Recognition of a DsrE/DsrF-like protein by a minibinder

The target is a bacterial DsrE/DsrF-like family protein: MKVVVSVTHGTDDPTQATLGVLAAKAAADQGHDVTLWLQGEGAVLANKHVYPHVQGVNMPAMKDAVEALVDKGVPFWVCKACGAARGVTEDNWVSTASYQGMGDFVGAALAADKNIDF

The starting design is a minibinder of 67 residues: ATIEAILRSEAVRDIIEEALTDLRLTGNRTAAVGKAFRLVKIVFEGEPDDTIDRIRRYIFRILQGAP

Here is the predicted structure of the unmutated complex.
Amino acid sequence: MKVVVSVTHGTDDPTQATLGVLAAKAAADQGHDVTLWLQGEGAVLANKHVYPHVQGVNMPAMKDAVEALVDKGVPFWVCKACGAARGVTEDNWVSTASYQGMGDFVGAALAADKNIDF
Amino acid sequence: ATIEAILRSEAVRDIIEEALTDLRLTGNRTAAVGKAFRLVKIVFEGEPDDTIDRIRRYIFRILQGAP
């Protein structure tokens, strides 16, 4: 199935950020076609210098989950305005990251079989 | 070898062509990219992590643009 997982939290709420990434990983592990949409504070999760330090309490390692998603080819769609404002750029982001606009997100969300929001 | 020479290599071309075929046959972009990424790690074993990352970014851009 096609799944869009949206994450709106990063350093502001490490538990929500971790849960969103874990949900994306679970969907990818089940063989679904996953897109990770990162907006607001969630944009920082694409930054290689930030995501290892964002960690939910009593949860699997965020670092391992993000790296598994990248190894599985999951695109990290970074909201352009949100990412640029937070210094998330191609100099520091994961290899499947790209800037996307709200229109791109809406198009993907409408084409998806399921949308899961965090 | 330079990163440009690696990106133009037959090995990288073969990985891309296989991934594009996988994408066309299955419609699953994530799976096609994931397989290509695993092949990059195998074929370019021993290269620095930065080199692996640059190869992966190149492949990802191509597969993102495919129909």

The site on the target spans strand residues D33 and V34, a helix ending in V70, D71 and K72, the loop from G73 to P75, and loops bearing K48, E90 and W93 to T96. The binder faces it mainly with its third and fourth helices. All structures and changes in binding described here are computed rather than measured. Each trial mutates the current lead, initially the starting design.

The first trial is T30R+V33L+D53E. Binder T30 hydrogen-bonds to target D33 and V34, V33 rests on target G73, and D53 pairs with target K48. The variant is predicted to bind far more loosely than the starting design. It has no reliable bound arrangement, and the mutations' effects cannot be separated.

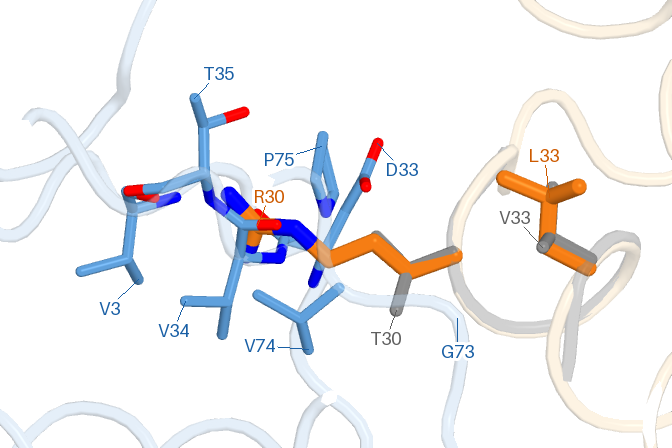
T30R+V33L overlaid on the earlier pose near target D33, V34 and G73, with old side chains gray, new ones orange and target residues blue. These views use one predicted model apiece and draw its polar contacts as dashes; some don't hold up in repeat predictions, and the text doesn't count them.

V33I alone enlarges the third-helix residue lying against target G73. The mutation is predicted to favor binding and gives the new lead. Isoleucine keeps the same partner, and its extra carbon probably fills space beside the glycine, which has no side chain.

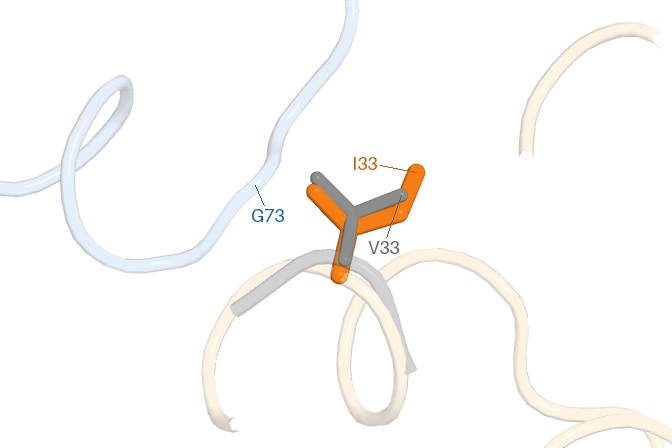
V33I beside target G73.

N28L+T30Q changes T30 and a loop asparagine that hydrogen-bonds to the target's G31 backbone. This binder roughly matches the current lead in predicted binding and is not kept. L28 loses steady contact, while Q30 still bonds to target D33 and V34, suggesting that another neutral polar side chain can serve.

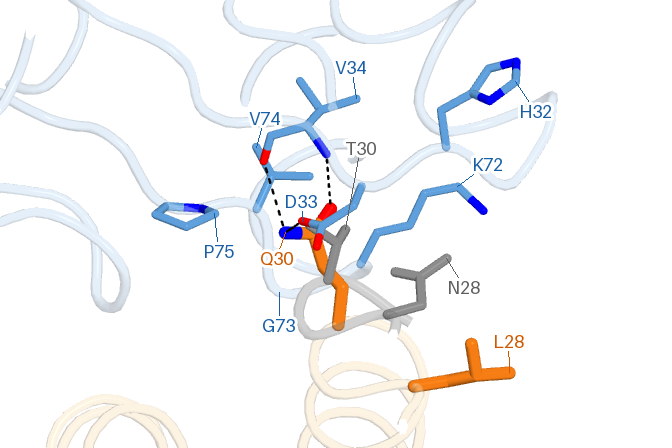
N28L+T30Q near target D33, V34, G73 and V74.

T30L+R61F replaces the same threonine and an arginine paired with target E90. The prediction is much looser binding than the current lead's. No dependable pose emerges, perhaps because neither hydrophobic side chain can replace the polar bonds.

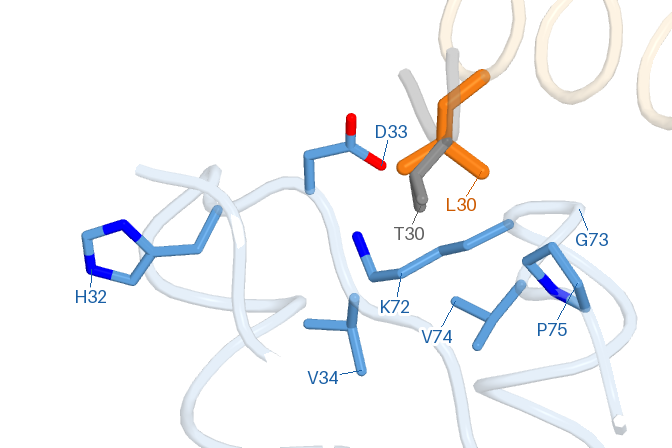
T30L near target D33, V34 and V74.

F60S removes a fourth-helix ring that lies against target P75 and T96. It favors binding in the model and is carried forward. Serine still touches T96, while binder Q64 now meets P75 and hydrogen-bonds to the T96 backbone. The smaller residue seems to make room for the glutamine.

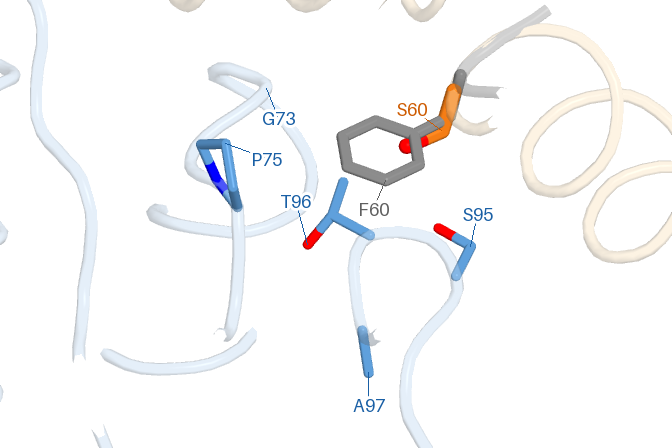
F60S beside target P75 and T96.

Q64E turns that glutamine, at target P75 and T96, into an acid. The variant is expected to underperform the current lead by a wide margin. Its placement is uncertain; a carboxylate cannot donate a hydrogen bond, as the amide probably does to the target backbone.

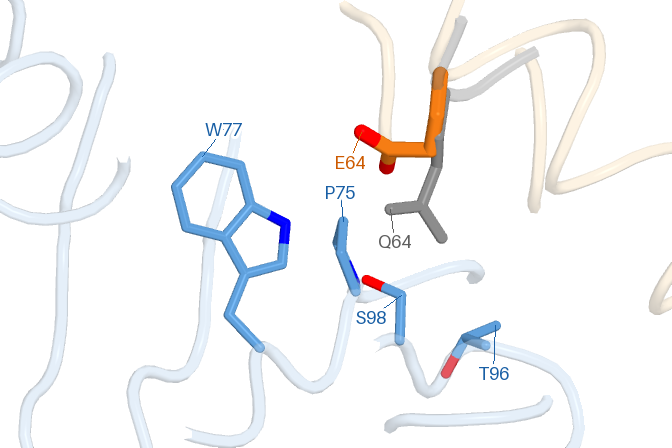
Q64E near target P75, W77 and T96.

G34W substitutes a third-helix glycine that grazes target D71, K72 and G73. Binding is predicted to be far looser. The binder finds no convincing seat, plausibly because an indole is too large where the helix approaches so closely.

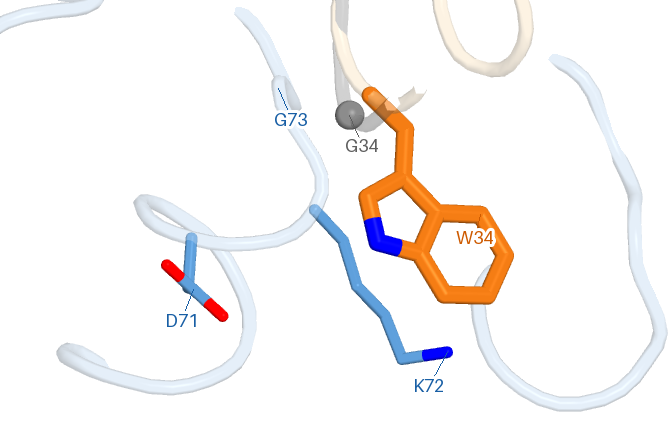
G34W beside target D71, K72 and G73.

S60A deletes the hydroxyl of the serine touching target T96. It is computed to disfavor binding strongly. Alanine only brushes target S95 and T96, so smallness alone appears insufficient, although this modest change in contact hardly explains so large a loss.

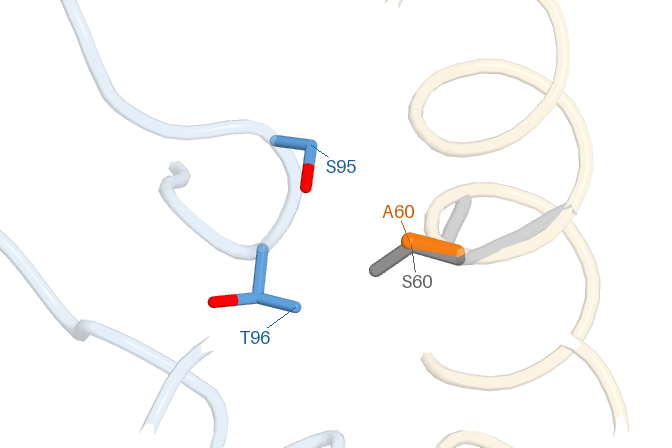
S60A beside target S95 and T96.

I42R+G65A alters third- and fourth-helix residues that have no lasting contact with the target. This binder is predicted to outperform the current lead and replaces it. Neither new residue engages the target, so contacts do not explain the gain. Alanine may steady its helix, or arginine may suit an exposed position.

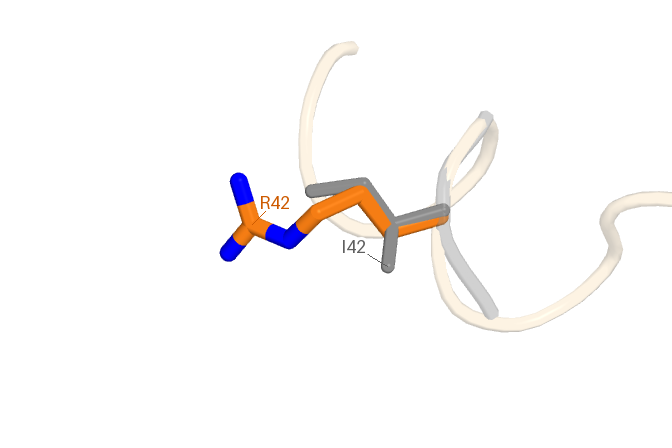
I42R, with no target residue close enough to draw.

I33V+S60Y changes the residues resting on target G73 and T96. Predicted binding is looser, and the lead stands. Y60 bonds to the target's T96 backbone and binder R38 to that of D71, but binder N28 loses its contacts and T30 its backbone bond to target D33. The binder may shift at the expense of this polar patch.

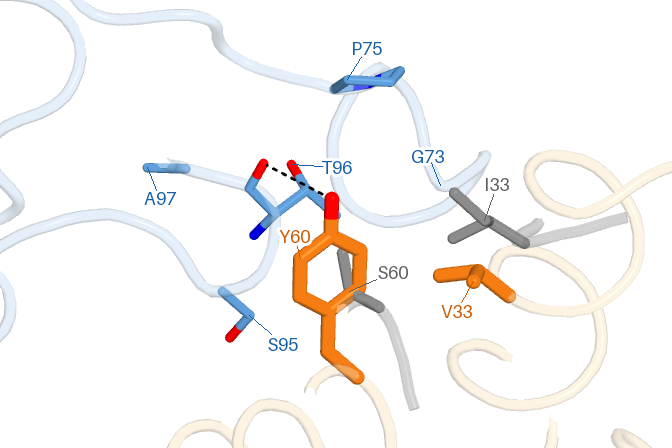
I33V+S60Y near target G73, P75 and T96.

G27N+T30H+S60N replaces a loop glycine skimming target D33, the threonine bonded to D33 and V34, and the serine on target T96. Together they heavily disfavor modelled binding. No trustworthy pose results; histidine may fit the threonine's place poorly, but any of the three could be responsible.

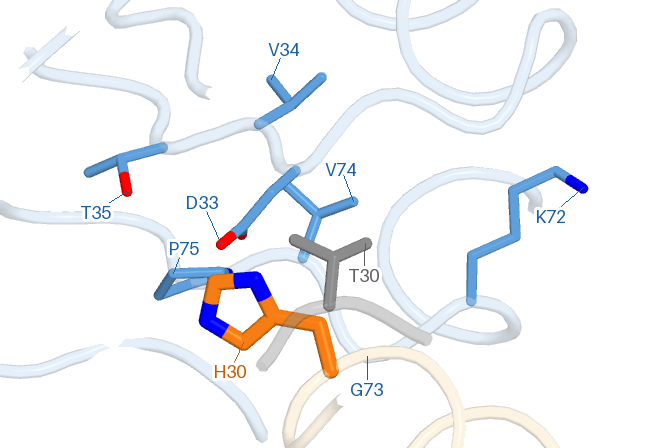
T30H near target D33, V34 and V74.

T30Y+F37N changes that threonine and the third-helix phenylalanine spanning target V70 and T96. The variant falls far short of the current lead in predicted binding. Its contacts cannot be assigned, but crowding at position 30 and lost hydrophobic surface at 37 are both plausible causes.

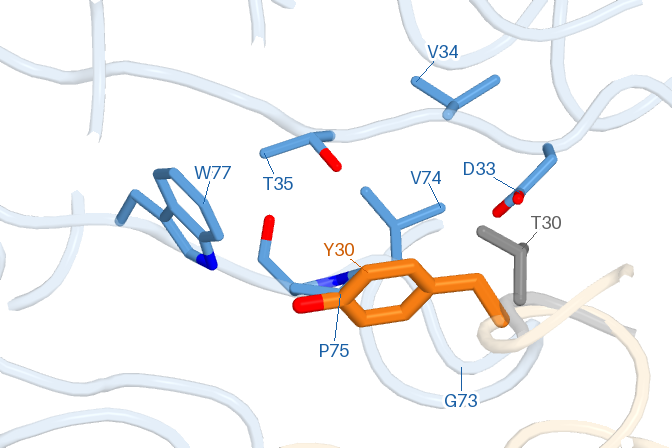
T30Y overlaid on the earlier pose near target D33, V34 and V74.

T30F+S60N replaces the hydroxyl-bearing residues at target D33 and T96. Much looser binding is predicted. Again no arrangement is credible. Phenylalanine cannot supply threonine's side-chain hydrogen bonds, though S60N, never tried alone, may share the cost.

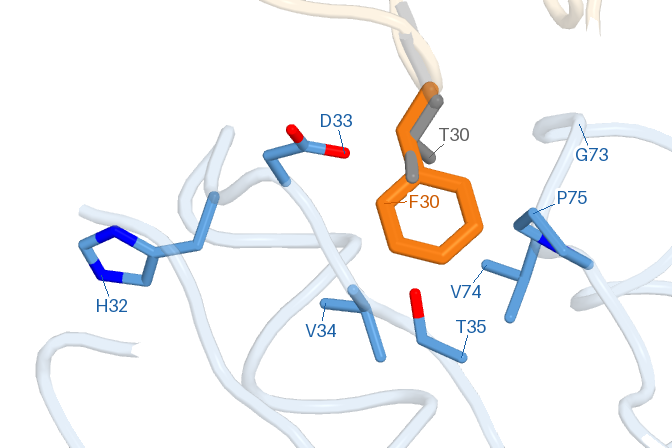
T30F overlaid on the earlier pose near target D33, V34 and V74.

Q64R puts a positive charge in place of the amide bonded to target T96. It is predicted to disfavor binding sharply. The pose is unresolved, as with glutamate, which suggests that the position depends on glutamine's length and neutral amide.

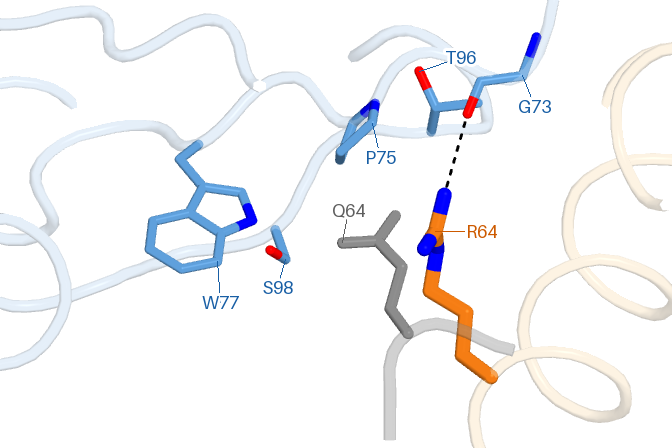
Q64R near target P75, W77 and T96.

V43E+D49E+R56H changes two residues without steady target contacts and an arginine salt-bridged to target D71. This binder outperforms the current lead in the prediction, and all three mutations are kept. E43 and E49 remain unengaged, H56 just reaches target S95, and binder T30 packs less against target D33 while keeping its hydrogen bonds. Binder K41 now pairs with D71, possibly a better-placed bridge, but no single mutation can be credited.

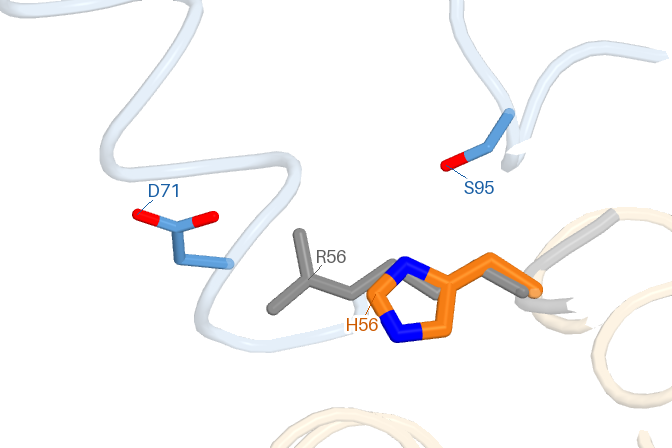
R56H near target D71 and S95.

N28R+G34Q+R57Q replaces the asparagine at target G31 and D33, the glycine near target K72, and an arginine that lies on target W93 and S95 and bonds to the W93 backbone. Binding is expected to be looser. R28 keeps only the G31 bond, Q34 meets K72, Q57 retains only S95, and binder T30 gains packing but loses its bond to target V34. The lost bonds may outweigh any relief from removing a positive charge near target K48.

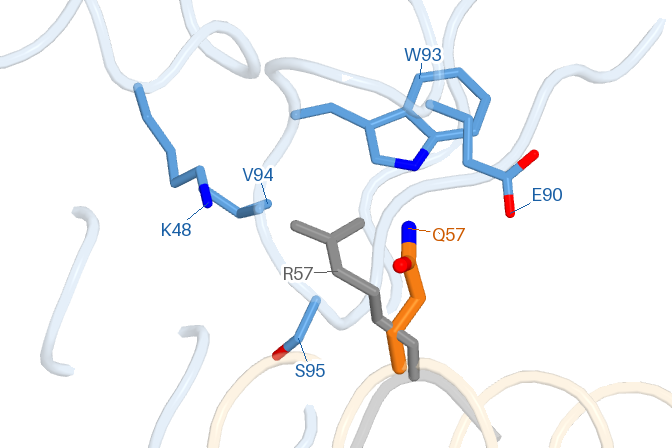
R57Q near target K48, W93 and S95.

S60R exchanges the serine on target T96 for a long, charged residue. The mutation greatly disfavors computed binding. No firm placement is found; arginine may intrude on the space that binder Q64 uses.

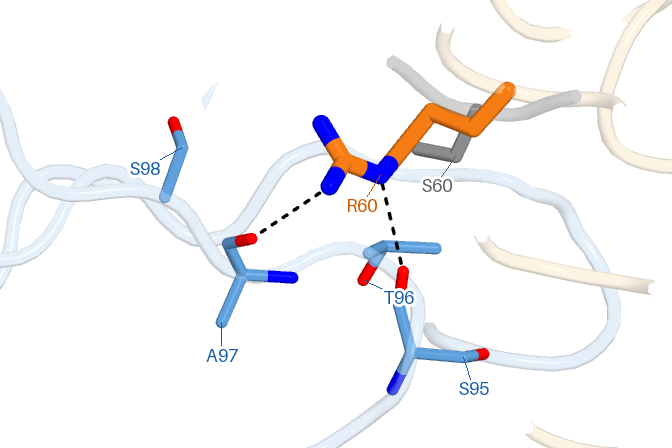
S60R beside target S95, T96 and S98.

I33V alone restores valine opposite target G73. This binder is predicted to underperform the current lead severely. Valine still touches G73, but the backbone of binder R29 loses a hydrogen bond to target D33. Isoleucine may therefore help position the start of the third helix as well as fill space.

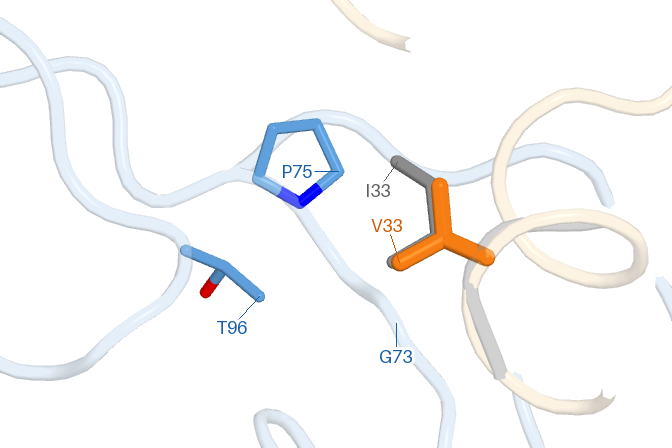
I33V near target G73, P75 and T96.

The best design carries V33I+I42R+V43E+D49E+R56H+F60S+G65A and is predicted to bind far better than the start, with a confidently modelled interface: ATIEAILRSEAVRDIIEEALTDLRLTGNRTAAIGKAFRLVKREFEGEPEDTIDRIHRYISRILQAAP

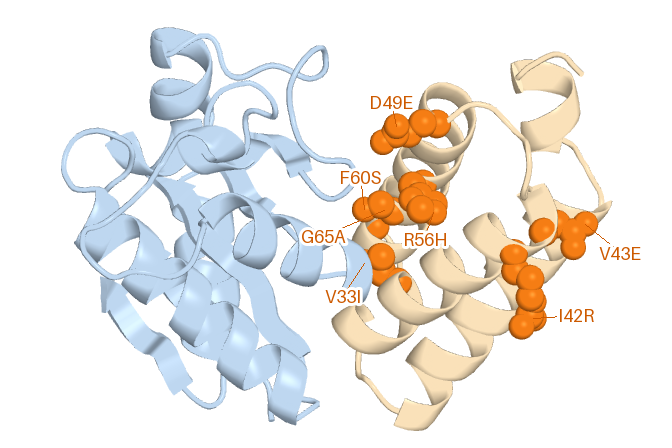
The final complex, with the target pale blue, the binder pale orange and side chains that differ from the start as orange spheres.

The predictions favor a binder that hydrogen-bonds to this target's exposed backbone and packs closely in between. Binder N28, R29 and T30 hold target G31, D33 and V34, and position 30 appears to need a neutral polar side chain, threonine or perhaps glutamine. Isoleucine is preferred to valine over target G73, beside binder F37 on target V70 and T96. Serine at binder position 60 and glutamine at 64 suit target P75 and T96, while binder R57 holds the W93 backbone. Binder K41 and D53 supply opposite charges for target D71 and K48.

The predictions argue against tryptophan at binder position 34, either charge at 64, and alanine, arginine or phenylalanine at 60. Aromatic residues, leucine and arginine at 30 also look unfavorable, though each is seen only alongside other mutations.